Recognition of a Campylobacterales DUF2513 protein by a helical minibinder

A surface that mixes exposed hydrocarbon with charged side chains and polar loops poses a double problem: a binder must cover the nonpolar patches while compensating the polar groups for the water they lose. The site on this DUF2513 domain-containing protein from Campylobacterales was such a surface, spread over helices, strands and loops.

Target sequence: MKRDLDLIREIMLVLEDEMEYGKNFTSDKLFEIMQNKTLSLAKLTYHIGLLVEGNFIRAKELKTYSDGSIFTINTITSEGQDFLDTIRQKDTWEIVKENAVKIGGFTLPLIVELGKDYLKKQIGLIGL

Starting 80-residue minibinder: MSRYERIRERAEEFVRELAEESEDPELKEFLEEALVEIMEYIEEEMEKDPEIDEEDLYELARSYLRTMKYLFLEAAEEAQ

Predicted starting complex, target first:
Amino acid sequence: MKRDLDLIREIMLVLEDEMEYGKNFTSDKLFEIMQNKTLSLAKLTYHIGLLVEGNFIRAKELKTYSDGSIFTINTITSEGQDFLDTIRQKDTWEIVKENAVKIGGFTLPLIVELGKDYLKKQIGLIGL
Amino acid sequence: MSRYERIRERAEEFVRELAEESEDPELKEFLEEALVEIMEYIEEEMEKDPEIDEEDLYELARSYLRTMKYLFLEAAEEAQ
Repeated sequence: MKRDLDLIREIMLVLEDEMEYGKNFTSDKLFEIMQNKTLSLAKLTYHIGLLVEGNFIRAKELKTYSDGSIFTINTITSEGQDFLDTIRQKDTWEIVKENAVKIGGFTLPLIVELGKDYLKKQIGLIGL
Repeated sequence: MSRYERIRERAEEFVRELAEESEDPELKEFLEEALVEIMEYIEEEMEKDPEIDEEDLYELARSYLRTMKYLFLEAAEEAQ
């Protein structure tokens, strides 16, 4: 299953909007909010797993007998907040995504670094 | 009534709610089996941590049951 950068961004934006401090947020609720014609539960669950592995969110995983997983998400990490700060603006996201594709590969940390570099350029810090 | 029995009763009601959204009798039976699975897990968690919050366990049961419904429906679509 291929990494879907737009889905990763949308997951994080929904979590930012829906999560409350000190309360858990479950992956089935996320699916209810996000489901559409092309999103499967398997695809969503895979990308939640990538976000946990990347330390963008903290969650407890319950594996089912039928090879599904349920995530109980409890925190967006500081790394996840950095990601959100970088990609919240759609114009920034499109530029970062285009640059990541041009170099033939990407990781979530690389996406954050590209976004930080772009934002610094926009406010003139790189020119100093 | 024990915490376990309260959670089980609420989860049983949720199974009925989920099953009413579909006319497929196999879904209800599938969810009843899923209920057994999650209640066994919850019982184990309560033994490990007697102070664990009852509402957190109920939310886990709801999440598990709804996830299993989605898995059932996706499998049924792929079989068509």

All structures and outcomes described here came from computation, with no affinity measured. Each candidate was made from, and compared with, the current lead, initially the starting design.

1. With tyrosine in place of the binder's Ser63, predicted binding was far weaker. The serine, on helix 3, had rested against the target's Thr26 and hydrogen-bonded to its Asp28. The candidate could not be placed reliably, but a bulky ring plausibly suited this polar spot less well than a small hydroxyl side chain.

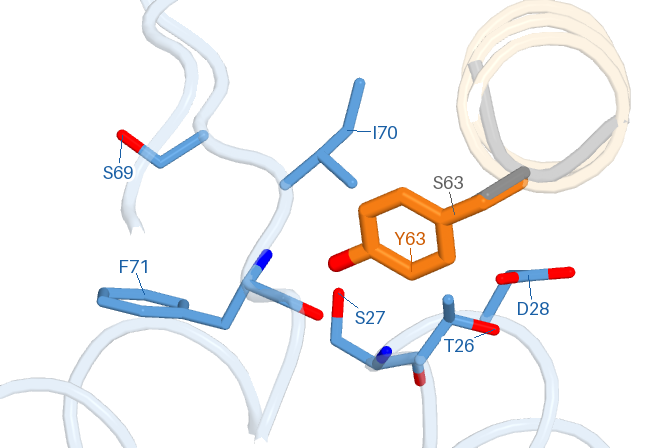
Tyrosine (orange) in place of Ser63 (gray), laid onto the earlier pose, with target residues including Thr26, Asp28 and Ile70 in blue. In every panel, a dashed line is a polar contact in that particular model; the text follows the consensus of the predictions, so the two can differ.

2. Glycine in place of the binder's Tyr64 was expected to reduce affinity greatly. This helix 3 ring had covered the target's strand residues Thr64 and Ile70, and no dependable complex emerged without it. Glycine offered no side chain to bury and may also have loosened the helix.

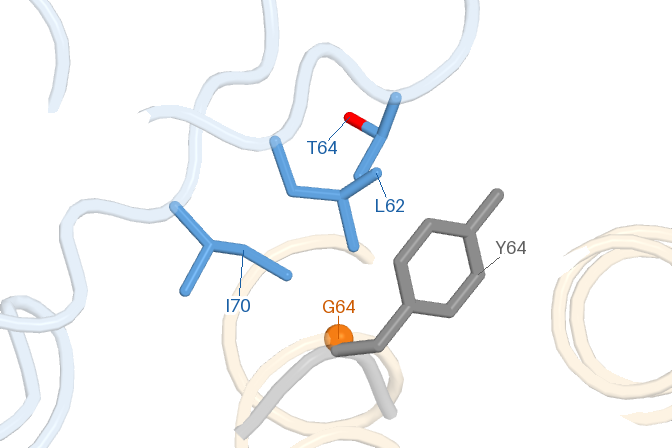
Glycine in place of Tyr64, with target Leu62, Thr64 and Ile70.

3. Histidine in place of Tyr70, on binder helix 3, weakened predicted binding. Like tyrosine, it lay against the target's Phe31, and it added a hydrogen bond to the target's Glu32. That bond apparently did not compensate for giving the phenylalanine a smaller, more polar neighbour.

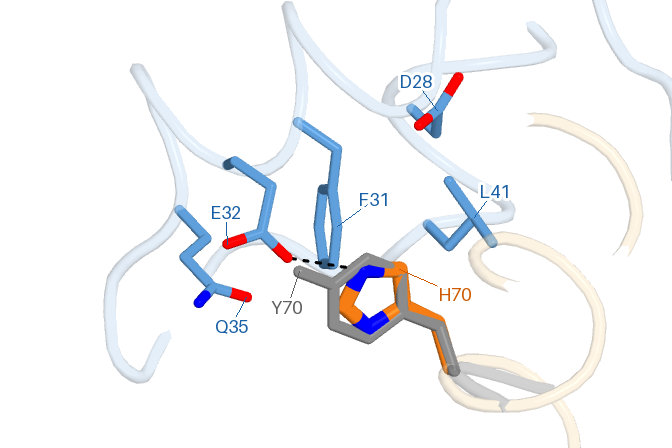
Histidine in place of Tyr70, near target Phe31 and Glu32.

4. Leucine in place of the binder's Tyr70, together with tryptophan in place of its Glu74, made predicted binding much weaker. The tyrosine had met the target's Phe31, while the glutamate had hydrogen-bonded to the backbone of target Leu41. The new arrangement was uncertain, and the loss could not be divided between the swaps.

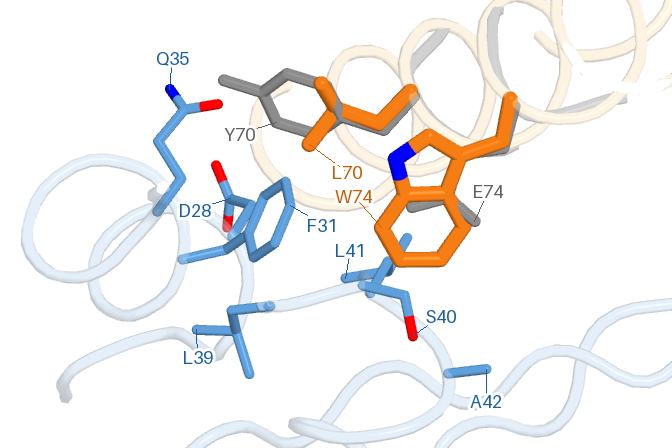
Leucine and tryptophan in place of Tyr70 and Glu74, laid onto the earlier pose near target Phe31 and Leu41.

5. Lysine in place of the binder's Ser63 was expected to reduce affinity sharply, and it yielded no trustworthy binding geometry. Although a positive charge might seem a natural partner for the target's Asp28, the short reach of serine's hydrogen bond probably mattered more.

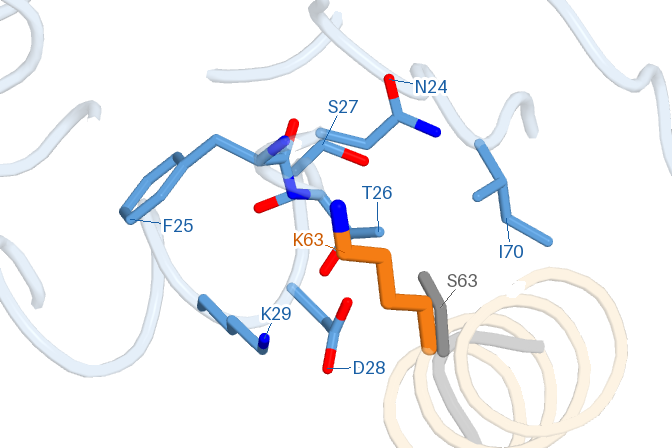
Lysine in place of Ser63, laid onto the earlier pose near target Thr26, Asp28 and Lys29.

6. For phenylalanine in place of Tyr41, on binder helix 2, predicted binding was weaker. Either ring lay against the target's Leu62, and the binder's Met68 even gained contact with target Ser66. The hydroxyl seemed useful, though these contacts did not show why.

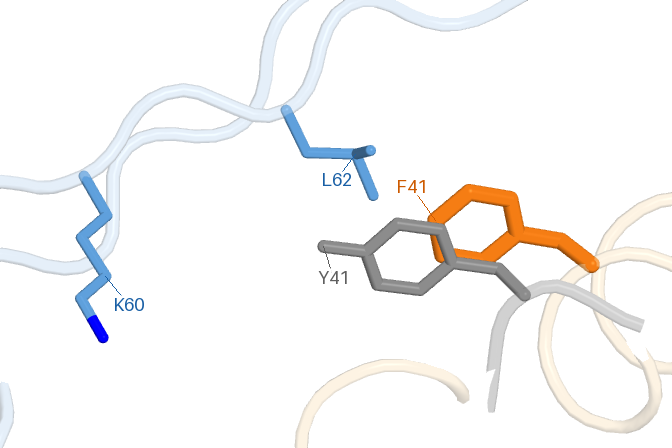
Phenylalanine in place of Tyr41, with target Lys60 and Leu62.

7. Alanine in place of Leu60 and phenylalanine in place of Leu71, both on binder helix 3, greatly reduced expected affinity. The leucines had made nonpolar contact with the target's Leu62 and Leu41, respectively. Lost coverage or added bulk could have been responsible, but the modelled complex was too uncertain to say.

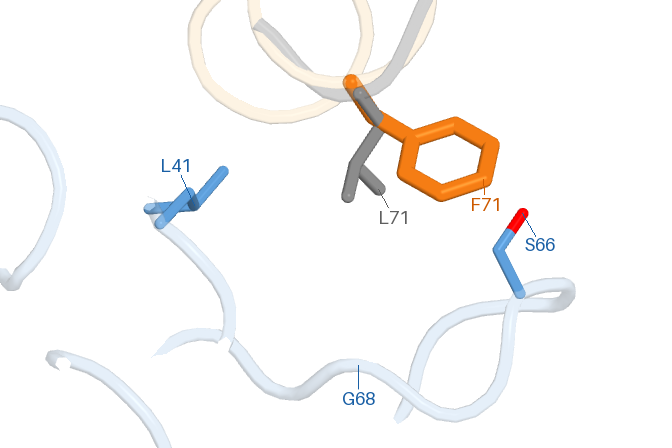
Phenylalanine in place of Leu71, with target Leu41, Ser66 and Gly68.

8. With lysine in place of the binder's Leu60, predicted binding was far weaker, and the candidate had no well-defined position on the target. The likely difficulty was a charge introduced where hydrocarbon had met the target's Leu62. The starting design remained the current lead.

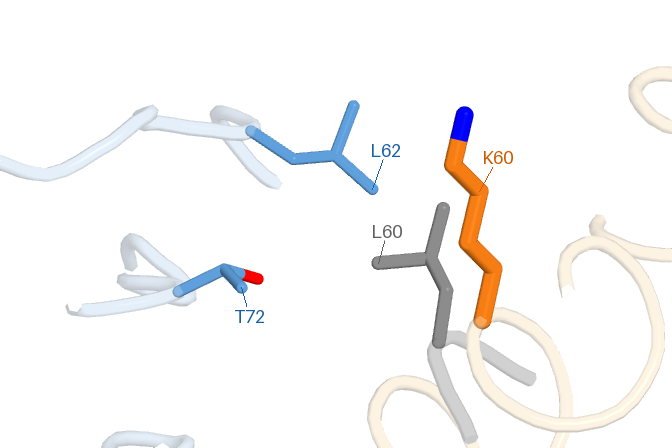
Lysine in place of Leu60, with target Leu62 and Thr72.

9. Isoleucine in place of the binder's Leu18, with glutamate in place of its Met68, was expected to enhance affinity. Position 18, on helix 1, made no lasting target contact before or after. On helix 3, glutamate retained methionine's contact with target Thr64, reached target Tyr65, and hydrogen-bonded to the loop backbone at Tyr65 and Ser66 and to that serine's side chain. The binder's Phe30 and Glu33 also met Tyr65, and its Tyr64 bonded to that residue's backbone. A carboxylate suited to the loop's donors was the likelier explanation, although neither swap was tested alone. Both were carried forward.

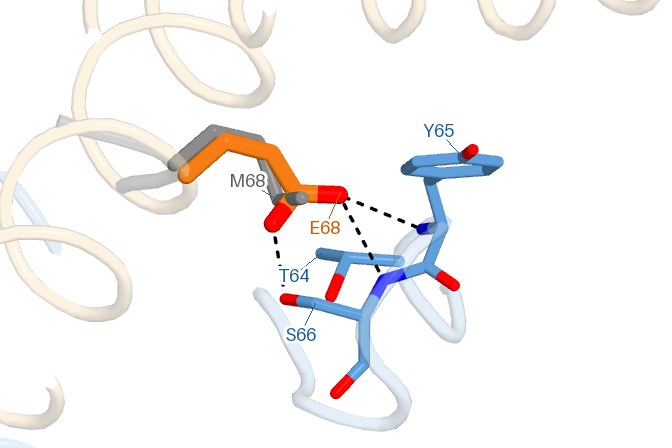
Glutamate in place of Met68, with target Thr64, Tyr65 and Ser66.

10. Asparagine in place of Asp56, on binder helix 3, left predicted binding essentially unchanged. Neither residue engaged the target consistently, so this charge seemed to matter little. The swap was not retained.

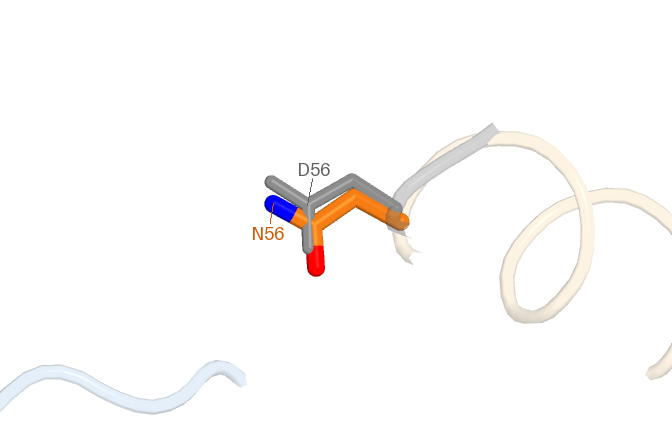
Asparagine in place of Asp56, with no target residue close enough to be drawn.

11. Valine in place of the binder's Leu60 gave stronger predicted binding and entered the current lead. Leucine had pressed against the target's Leu62, whereas valine only grazed its Leu62, Ile70 and Thr72. Binder Leu71 gained contact with target Ser66, while binder Glu33 parted from target Tyr65. The contacts offered no clear explanation, though a shorter nonpolar side chain may have let the helix settle more comfortably.

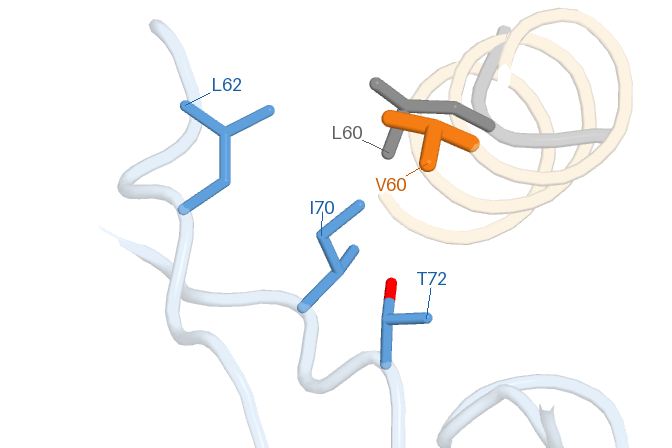
Valine in place of Leu60, with target Leu62, Ile70 and Thr72.

12. Isoleucine in place of the binder's Glu68, combined with phenylalanine in place of its Leu71, was expected to reduce affinity severely. Isoleucine merely brushed target Thr64, Tyr65 and Ser66, and the loop lost its hydrogen bonds to binder positions 68 and 64. Phenylalanine kept contact with the target's Leu41 and Ser66 and added its Gly68. Extra packing apparently could not replace the polar network, although the share of each swap was unresolved.

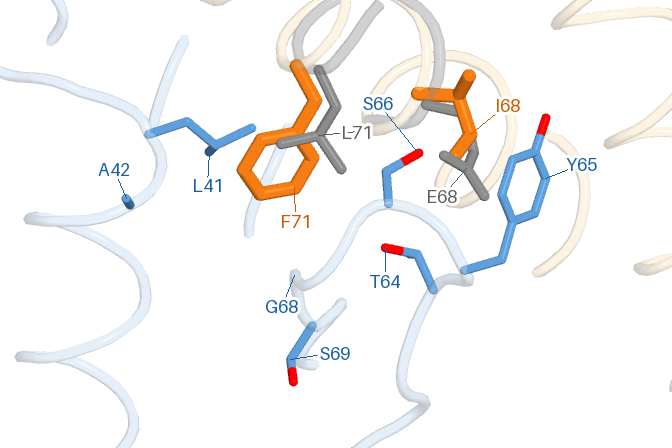
Isoleucine and phenylalanine in place of Glu68 and Leu71, near target Leu41, Tyr65 and Ser66.

13. Asparagine in place of Arg66, on binder helix 3, enhanced expected affinity and was kept. Arginine had lain against the target's Asp28 and Glu32, forming a salt bridge with the latter. Asparagine stayed against Asp28 and hydrogen-bonded to both acids. The compact amide perhaps served this pair at a lower cost in flexibility, outweighing the lost bridge and the lost contacts of binder Tyr70 and Leu71 with target Leu41 and Ser66, respectively.

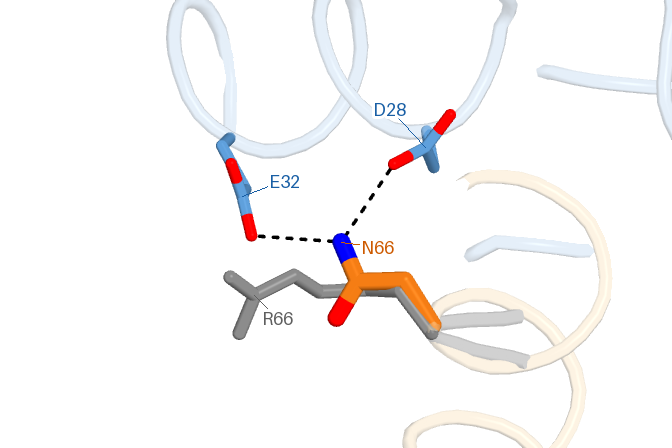
Asparagine in place of Arg66, with target Asp28 and Glu32.

14. With lysine in place of the binder's Val60, predicted binding was weaker. Of valine's light contacts, only that with target Ile70 remained. The target's Lys60 lost its hydrogen bond to binder Tyr41 and its salt bridge to binder Glu45, and the bridge from binder Arg62 to target Asp28 also disappeared. The added charge may have disturbed these pairings.

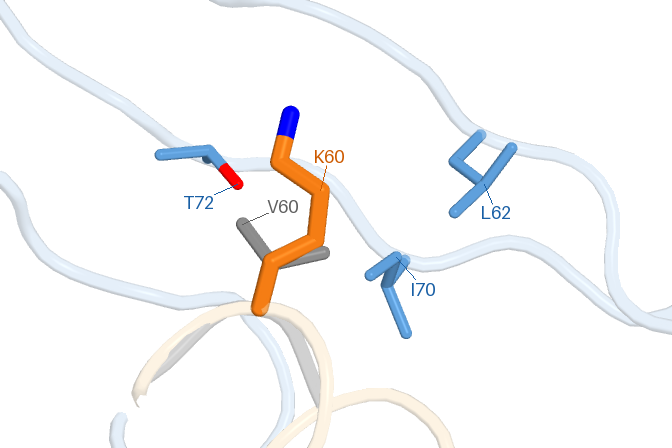
Lysine in place of Val60, with target Leu62, Ile70 and Thr72.

15. Tyrosine in place of the binder's Ser63, now tried in the current lead, was expected to reduce affinity greatly. The ring touched the target's Thr26 and Asp28 but lacked serine's hydrogen bond to the acid. Binder Arg62 lost its bridge to the same acid, and binder Thr67 left target Ile70, suggesting that bulk here displaced the neighbours.

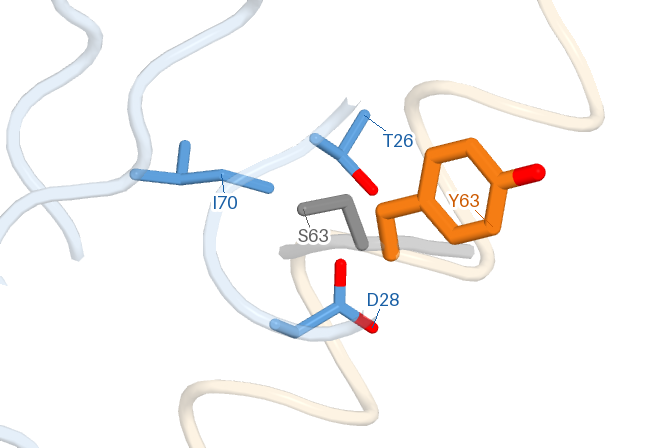
Tyrosine in place of Ser63, with target Thr26, Asp28 and Ile70.

16. Leucine in place of Lys69, on binder helix 3, led to weaker predicted binding. Lysine had only skimmed the target's Glu32; leucine made no persistent contact, and binder Glu37 lost touch with target Tyr65. A loose attraction to the acid may have contributed, but the contacts left the cause uncertain.

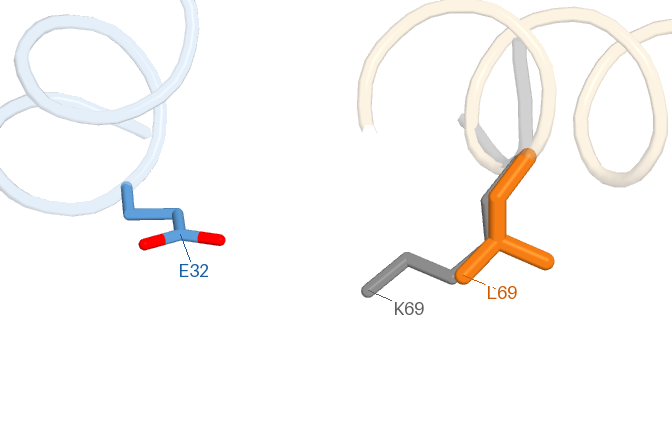
Leucine in place of Lys69, with target Glu32.

17. Phenylalanine in place of the binder's Glu68 was expected to reduce affinity. The ring rested on target Thr64 but made none of glutamate's hydrogen bonds to target Tyr65 and Ser66, and binder Tyr64 exchanged target Thr64 for Ile70. This single swap supported the inference that the loop preferred a hydrogen-bond acceptor to nonpolar cover.

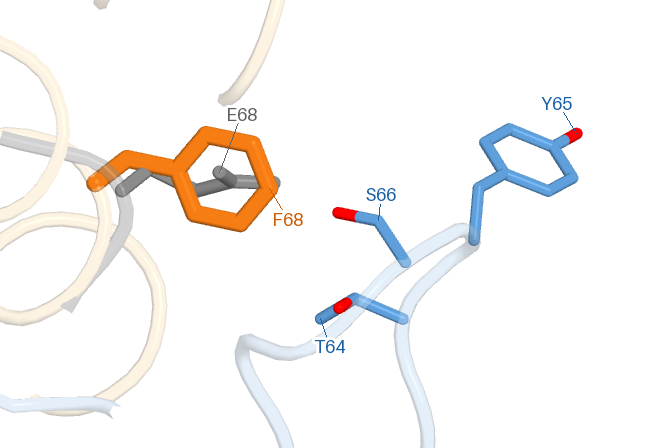
Phenylalanine in place of Glu68, with target Thr64, Tyr65 and Ser66.

18. Asparagine in place of the binder's Asp56, paired with arginine in place of its Lys69, weakened predicted binding. The positions kept their marginal contacts with target Asn24 and Glu32, respectively, leaving the result unexplained. Asparagine alone had made little difference in an earlier lead, which pointed tentatively to arginine and suggested that positive charge was not sufficient at position 69.

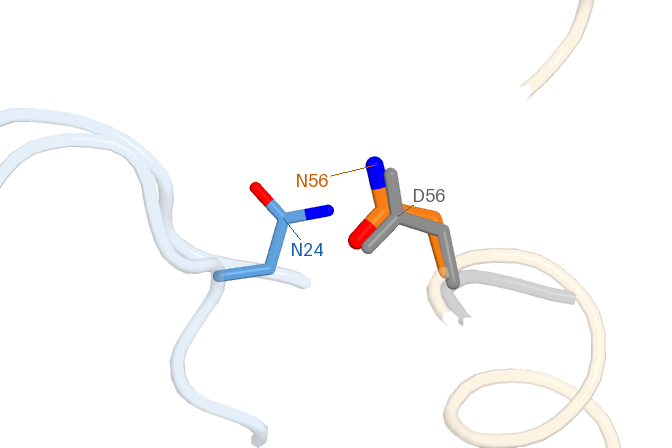
Asparagine in place of Asp56, with target Asn24.

19. Lysine in place of the binder's Tyr70 made predicted binding far weaker. Tyrosine had covered the target's Phe31 and Glu32 and hydrogen-bonded to the latter. Lysine still touched Phe31 and formed a salt bridge with target Asp28, but binder Arg62 and Ser63 lost their bonds to that acid, the serine turning to target Thr26. Binder Tyr41 also lost its bond to target Lys60. The new bridge seemingly competed with an established network.

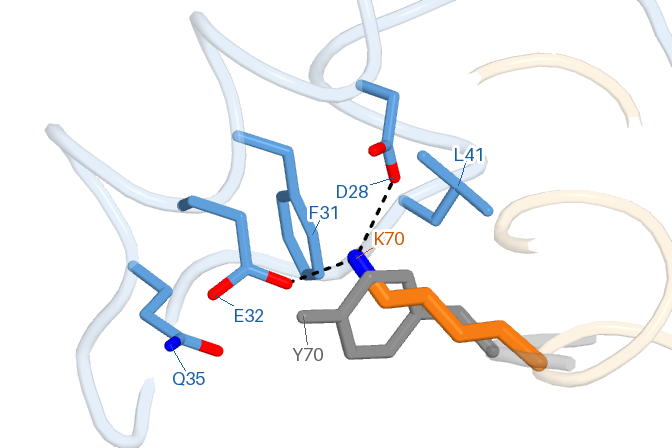
Lysine in place of Tyr70, near target Asp28, Phe31 and Glu32.

Candidate 13 was the best design overall, with far stronger predicted binding than the start and a confidently modelled interface. It carried isoleucine in place of Leu18, valine in place of Leu60, asparagine in place of Arg66 and glutamate in place of Met68.

Final sequence: MSRYERIRERAEEFVREIAEESEDPELKEFLEEALVEIMEYIEEEMEKDPEIDEEDLYEVARSYLNTEKYLFLEAAEEAQ

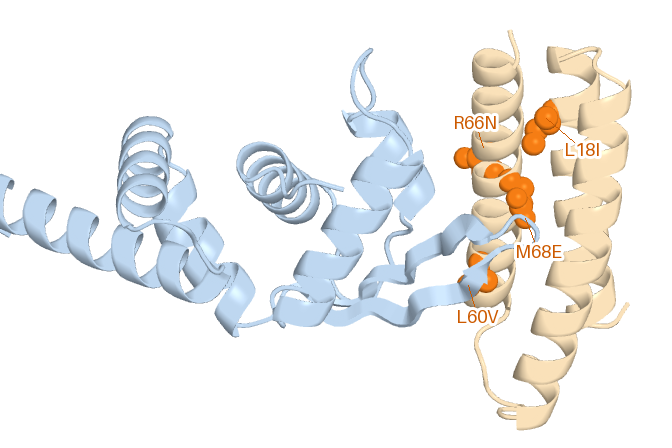
The final complex, with the target pale blue, the binder pale orange and the side chains that differ from the start as orange spheres.

The predictions favored an interface carried mainly by binder helix 3. Its Glu68 supplied an acceptor for the target's Tyr65 and Ser66 loop, while its Arg62, small Ser63 and compact Asn66 shared the target's Asp28. The binder's aromatic Tyr64 covered target Leu62 and Thr64, and its Tyr70 covered target Phe31. Binder Thr67 met target Ile70, and binder Leu71 and Glu74 held target Leu41, although none of these was varied alone. From helix 2, Tyr41 and Glu45 paired with the target's Lys60. Modest, nonpolar valine was preferred at binder position 60, and lysine at 69.

On the binder, the predictions disfavored large side chains at 63, lysine at 60 or 70, hydrophobic residues at 68, and the tested replacements for tyrosine at 41, 64 and 70. They did not reward a new hydrogen bond or salt bridge that came at the expense of aromatic cover or an existing polar network.